Designing a minibinder against a Ferrimicrobium acyl-CoA thioesterase

The target is an acyl-CoA thioesterase from Ferrimicrobium, a type of enzyme that cleaves acyl-CoA into a free acid and coenzyme A.

Target sequence: MGGICYVARVGITGCYMREDGMGMAAVAEHIEYRRELFPDDTVTIHTALMRVSNSSCQFKHTMTCEEIGEVIATAELTGVHIDRSTHSSRPFPLEVRDAFESIRITT

The site combines an exposed strand edge with a neighbouring hydrophobic surface and loops. The binder is a miniprotein of 87 residues.

Starting binder sequence: SENVRIKMIPGPNGAILFEFSDDDDDDPDPVSFPVYVDRNRSRPELTKAALDVYLAYLFYKLQFKGEDAEEVEEMLREDLKALGYRR

Backbone model:
């Protein structure tokens, strides 16, 4: 459950995981905390696709505080496409790969 | 790339309410829900909570375009509960 949000933009949804037995596993997380947030802050999060391979993808999220104009944190998250029953990596389906290319083109 | 603006509003019992809006979207119906943040557990806990909430929101916004905000909020609440955040 915790990793499902990282890949929703590429079409790997709850329906996909329930019906096909496929999913994403979070295999690497690198977070840099540069400044603290306070409860009434306003932030903007920028998400960019850093790389994609046959069975993995990496996104970078950059959180910026509007009040001070500074970066609060960055998160580089890597997920691997897996068969949930075997926990083995599997290539992304063509339609998911096409969705990755669509995201890269718009960025 | 995607830019999402998040306003964090203090709520009762230590909860943080998140309001979401897009830079390219004049959506008048912001989505909000409470997330419990235990300030004594982790210095970056609020930042991590904001990231988790953002990713959950992005997931449902992309999957359920045009859906009722209340339905999206319910799905988000269930996912965040599984991550250890209170509703």

At the outset, the binder's first strand pairs through backbone hydrogen bonds with target Asp41, Val43, Ile45 and Thr47, while its first helix lies against target Tyr33, His61 and Met63. All structures here are computed, and each outcome reflects how a model rates the predicted interface, with nothing measured.

Each candidate is made from the baseline, the best design so far, and compared with it. Residues belong to the binder unless marked as the target's.

What happens on changing Glu2 to Tyr, Pro44 to Arg and Lys48 to Arg?

Result: Predicted binding is stronger, and this candidate becomes the baseline. In the first strand, Tyr2 trades a salt bridge with target Arg9 for packing against target Ile103, keeping its backbone bond. In the first helix, Arg44 rests on target Tyr33 as proline did, and Arg48 forms a salt bridge with target Glu29, which lysine only grazed. Arginine's longer reach may help, but the binder also shifts, so no single change can take the credit.

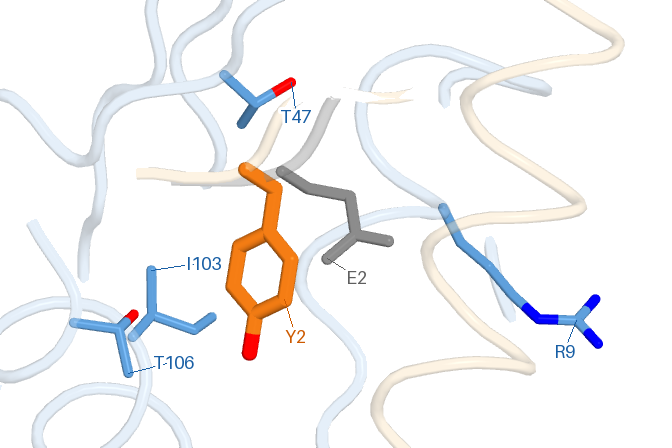
Glu2 to Tyr, with the old side chain gray, the new one orange, and target residues including Arg9, Thr47 and Ile103 blue. In every panel, a dashed line is a polar contact in that particular model; only those that persist from model to model count as bonds in the text.

What follows from Leu58 to Val and Leu83 to Phe?

Result: The candidate comes out behind in the prediction. Leu58, in the first helix, lies against target Thr47, and the shorter valine loses that contact. Phe83 gives the second helix a new contact with target Ile4, apparently too little to compensate.

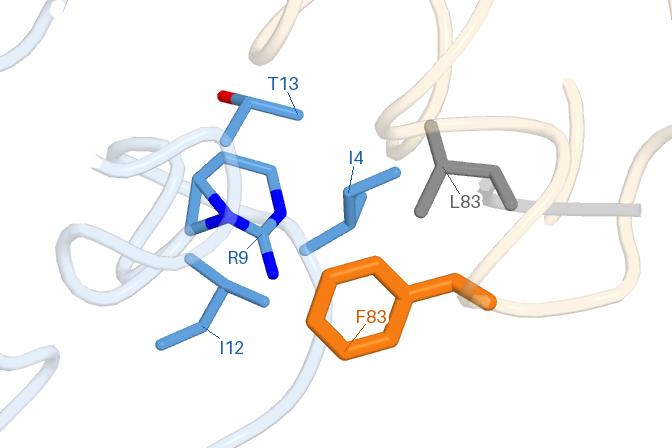
Leu83 to Phe, with target Ile4, Arg9, Ile12 and Thr13.

How does the binder fare with Arg43 to Pro and Tyr60 to Asp?

Result: Predicted affinity is about the same, so the baseline stays. Proline in the loop still touches target Glu36 but cannot keep arginine's salt bridge to it. Position 60 has no lasting contact either way. The binder shifts, bringing Phe59 and Phe64 onto target Tyr16, which may offset the loss.

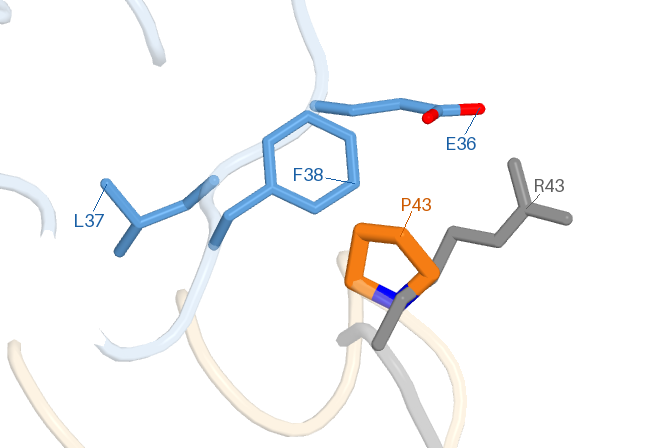
Arg43 to Pro, with target Glu36, Leu37 and Phe38.

What about Leu46 to Met, Gln63 to Val and Phe64 to Gln?

Result: The modelled interaction holds level, and the changes are set aside. Early in the first helix, Met46 keeps target Leu37 but gives up leucine's contacts with target Phe38 and Pro39. At the far end, Val63 gains target Tyr16 and Val96, while position 64 remains unengaged. Hydrophobic gains and losses may cancel.

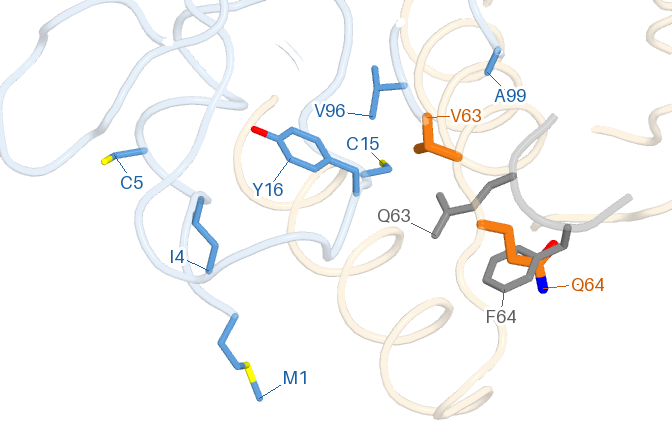
Gln63 to Val and Phe64 to Gln, with target Cys15, Tyr16, Val96 and Ala99.

What is the effect of Leu46 to Ser and Tyr54 to Phe?

Result: Predicted binding is far weaker. Small, polar Ser46 only brushes target Leu37, where leucine covered target Leu37, Phe38 and Pro39. Phe54 still meets target Ile45 and adds target His61, but lacks the hydroxyl that hydrogen bonds to target Thr47. Either loss could account for the drop.

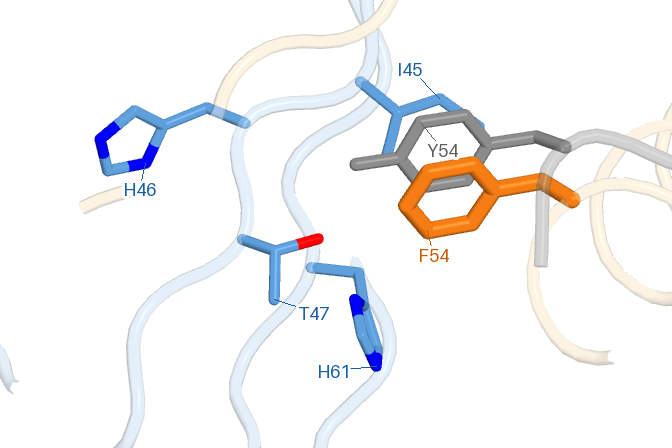
Tyr54 to Phe, with target Ile45, Thr47 and His61.

How do Ile6 to Gln and Thr47 to Tyr compare with the baseline?

Result: Predicted affinity falls. Gln6 preserves the strand pairing but loses isoleucine's contact with target Ile45. The binder's Tyr47 leaves target Met63, reaches target Ile72 and Ala73, and hydrogen bonds to the backbone of target Arg35 and Leu37. These additions bring no net benefit, perhaps because polar glutamine suits its hydrophobic surroundings poorly.

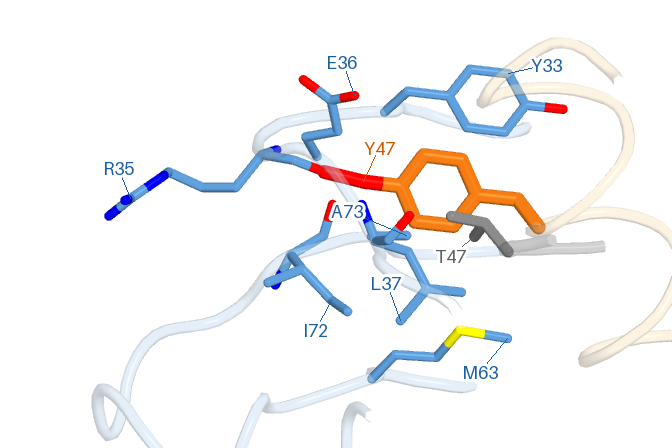
Thr47 to Tyr, with target Tyr33, Arg35, Leu37, Met63 and Ile72.

What do Met8 to Arg and Asp79 to Gln do?

Result: The candidate is less likely to bind, by the model. Met8, in the first strand, nestles against target Leu37 and makes a backbone hydrogen bond with target Asp41. Arginine loses both and merely skims target Pro39 and Asp40. Gln79, in the second helix, hardly reaches target Thr13, so the loosened strand seems the likelier cause.

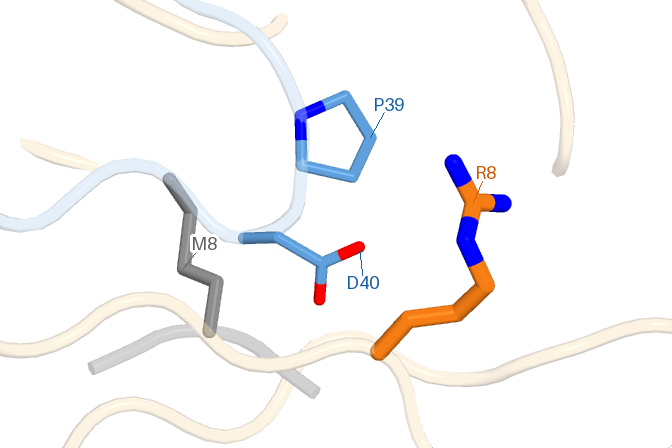
Met8 to Arg near target Pro39 and Asp40, with the old binder overlaid on the new pose.

What comes of Tyr2 to Leu and Ile6 to Leu?

Result: Predicted binding is essentially unchanged, and neither change is kept. Both strand positions retain their backbone bonds. Leu6 covers target Val43 and Ile45 as isoleucine does, while Leu2 lets go of target Ile103, suggesting that this contact is dispensable.

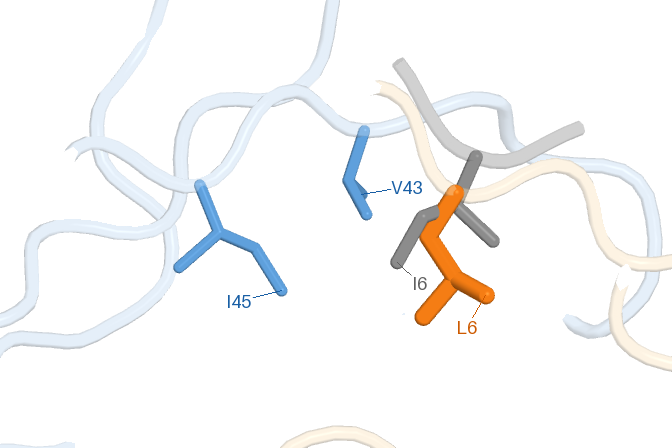
Ile6 to Leu, with target Val43 and Ile45.

Where do Thr47 to Ile, Phe59 to Met and Asp79 to Ala leave the design?

Result: It comes out about even in the prediction, and the baseline stands. Ile47 adds target Leu37 and Ile72 to threonine's contacts, Met59 swaps a faint touch on target Arg9 for packing against target Tyr16, and Ala79 stays clear. The binder also shifts, and the wider hydrophobic contact yields no evident advantage.

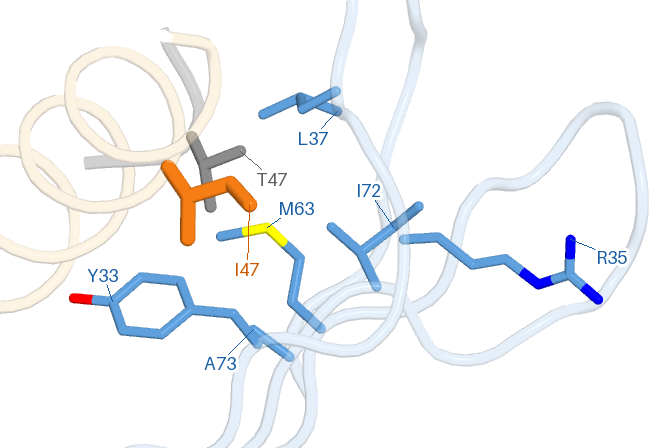
Thr47 to Ile, with target Tyr33, Leu37, Met63 and Ile72.

What happens with Phe33 to Val and Phe59 to Met?

Result: The modelled interaction gets stronger, and both changes enter the baseline. Position 33, in the third strand, makes no consistent contact before or after. Phe59 grazes target Arg9, and Met59 has no settled partner in this model. Elsewhere, Arg39 comes to rest on target Pro39, but the contacts at the changed positions do not explain the gain.

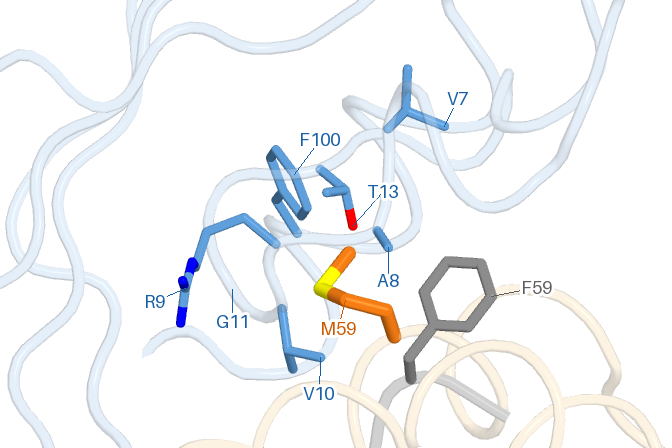
Phe59 to Met, with target Arg9, Val10 and Phe100.

How does the design respond to Ile6 to Val and Gln63 to Leu?

Result: Predicted affinity rises, and both changes are carried forward. In the preceding baseline, the Ile6 side chain reaches only target Val43; Val6 meets target Ile45 too and keeps the backbone bond. Leu63 settles on target Val96, where glutamine only skirted target Cys15 and Met17. Nearby, Leu62 gains target Phe100 and Phe64 gains target Cys15. Valine suits strands and leucine suits a hydrophobic helix face, so either may contribute.

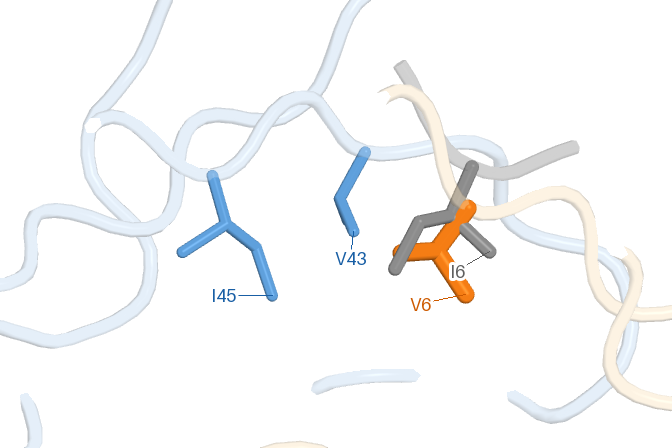
Ile6 to Val, with target Val43 and Ile45.

What about Met8 to Pro together with Thr47 to Ile?

Result: This pair comes out behind in the prediction. Proline, which has no backbone NH, keeps target Leu37 but bonds to the backbone of target Asp40 in place of Asp41. Pro10 and Ile16 lose contacts with that same target loop. Ile47 again adds target Leu37 and Ile72, and since it appeared earlier in a level candidate, proline is the likelier culprit.

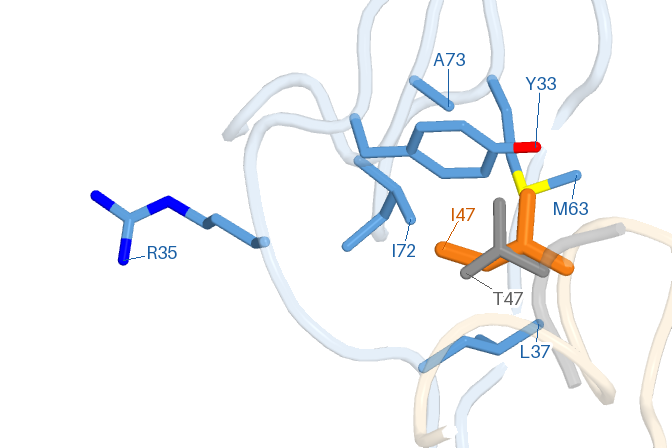
Thr47 to Ile, with target Tyr33, Leu37, Met63 and Ile72.

What follows from Lys7 to Arg and Asp79 to Ala?

Result: The modelled interaction scarcely moves, leaving the baseline in place. Either basic side chain at strand position 7 only brushes target Asp41 and Thr42, and Ala79 drops a faint contact with target Gly11. Both side chains appear peripheral.

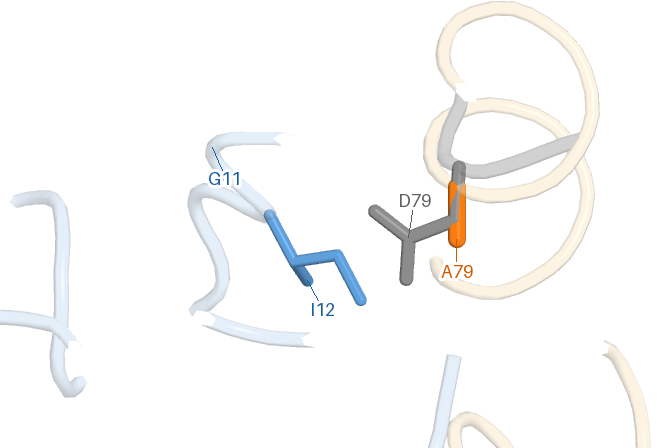
Asp79 to Ala, with target Gly11 and Ile12.

What is the effect of Met8 to Pro, Val37 to Arg and Asp79 to Ala?

Result: Predicted affinity falls steeply. Pro8 again moves its backbone bond from target Asp41 to Asp40, and Pro10 and Arg39 lose contacts with that loop. Neither Arg37 nor Ala79 holds on to the target. Proline probably contributes, though the contacts leave unclear why this drop exceeds the previous one with Pro8.

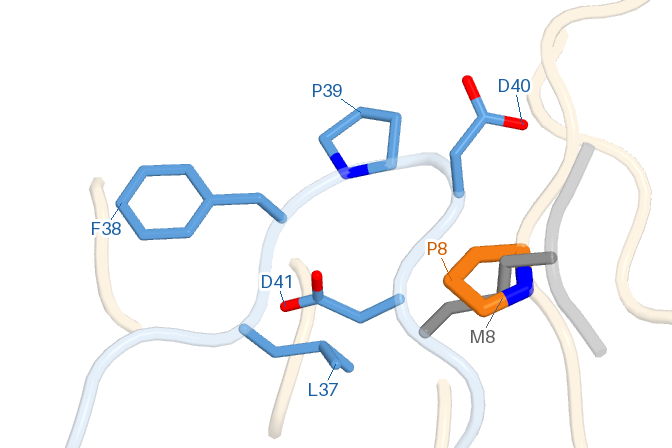
Met8 to Pro, with the target loop from Leu37 to Asp41.

How do Lys7 to Leu and Arg48 to Lys fare?

Result: The modelled interaction gets weaker. Leu7 gains packing against target Thr42, and Lys48 keeps target Glu29 and Ile31 while avoiding arginine's close approach to the like-charged target Arg9. However, Met8 loses its backbone bond with target Asp41, and Pro10 comes off target Pro39 and Asp40. That disturbance along the strand may outweigh the local gains.

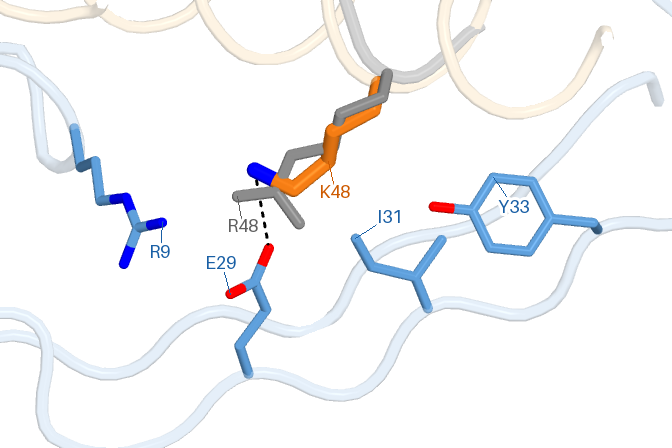
Arg48 to Lys, with target Arg9, Glu29, Ile31 and Tyr33.

What do Asn3 to Asp and Tyr54 to Leu bring?

Result: By the model, this candidate is much less likely to bind. Asp3 gains a hydrogen bond to target His46, but Ser1 loses its own bonds to target His46 and Arg104. Leu54 touches target Ile45 and His61 yet cannot hydrogen bond to target Thr47. Phe54 lacked the same bond, which points to the tyrosine hydroxyl, although neither replacement is tested alone.

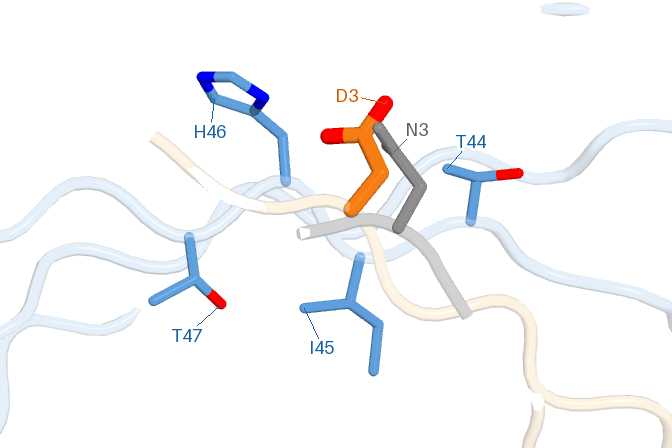
Asn3 to Asp, with the target strand from Thr44 to Thr47.

What comes of Leu55 to Ile and Asp79 to Ala?

Result: Predicted binding stays much the same, and the baseline is retained. In the middle of the first helix, Ile55 keeps target His61 and Leu77 but loses target Val10, and Ala79 again parts from target Gly11. Neither lost contact seems to matter much.

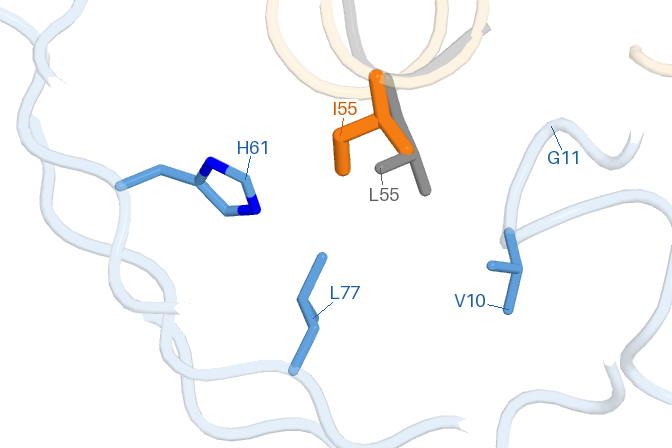
Leu55 to Ile, with target Val10, His61 and Leu77.

What happens with Asp23 to Leu, Asp27 to Gly and Leu55 to Val?

Result: Predicted affinity holds steady, and the changes are not adopted. In a previously unengaged loop, Leu23 just grazes target Thr44 and Gly27 stays free. Val55 keeps target His61 and exchanges target Val10 and Leu77 for Ile12, suggesting that this position accepts several aliphatic shapes.

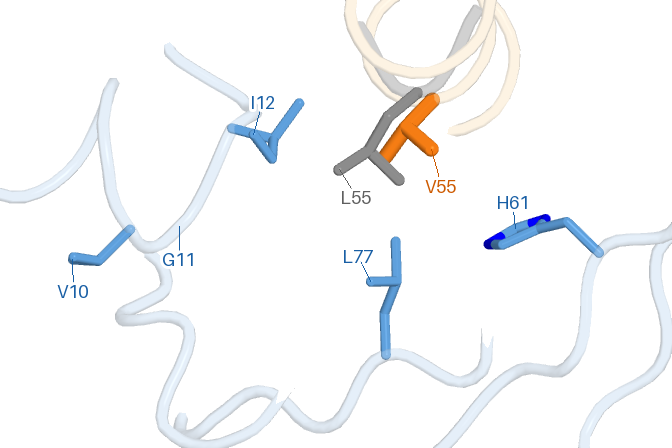
Leu55 to Val, with target Val10, Ile12, His61 and Leu77.

The best design overall combines Glu2 to Tyr, Ile6 to Val, Phe33 to Val, Pro44 to Arg, Lys48 to Arg, Phe59 to Met and Gln63 to Leu. It comes out far ahead of the start in the prediction, and its interface is modelled with confidence.

Final binder sequence: SYNVRVKMIPGPNGAILFEFSDDDDDDPDPVSVPVYVDRNRSRRELTRAALDVYLAYLMYKLLFKGEDAEEVEEMLREDLKALGYRR

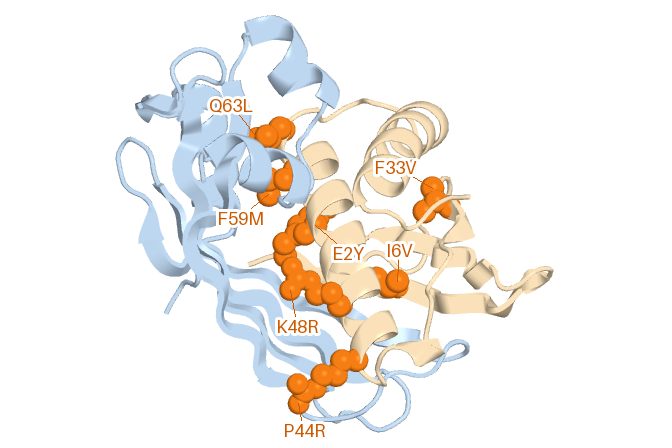
The final complex, with the target pale blue, the binder pale orange, and side chains that differ from the start as orange spheres.

What does this target want from a binder? The predictions favor a strand paired along the target's edge from Asp41 to Thr47, through binder positions 2, 4, 6 and 8. Position 6 suits an aliphatic side chain such as valine, and position 8 suits methionine against target Leu37. Every candidate that loses the backbone bond from position 8 to target Asp41 falls behind.

They also favor a helix with a largely hydrophobic face: Leu46 on the target loop around Phe38, Leu51 on target Met63, an aliphatic residue at 55, Leu58 on target Thr47, and Met59, Leu62 and Leu63 against target Val96, Phe100 and Ile103. Polar partners complete the fit, with Tyr54 hydrogen bonded to target Thr47, and Arg5, Arg48 and Asp52 paired with target Glu66, Glu29 and Arg9 respectively.

Because changes come in groups, the cautions are inferences. The predictions argue against proline or arginine at 8, glutamine at 6, serine at 46, a shorter side chain at 58 and removal of the Tyr54 hydroxyl. Candidates with more bulk at binder position 47 add contacts without coming out ahead, so preserving the strand pairing appears to count for more than enlarging the contact surface.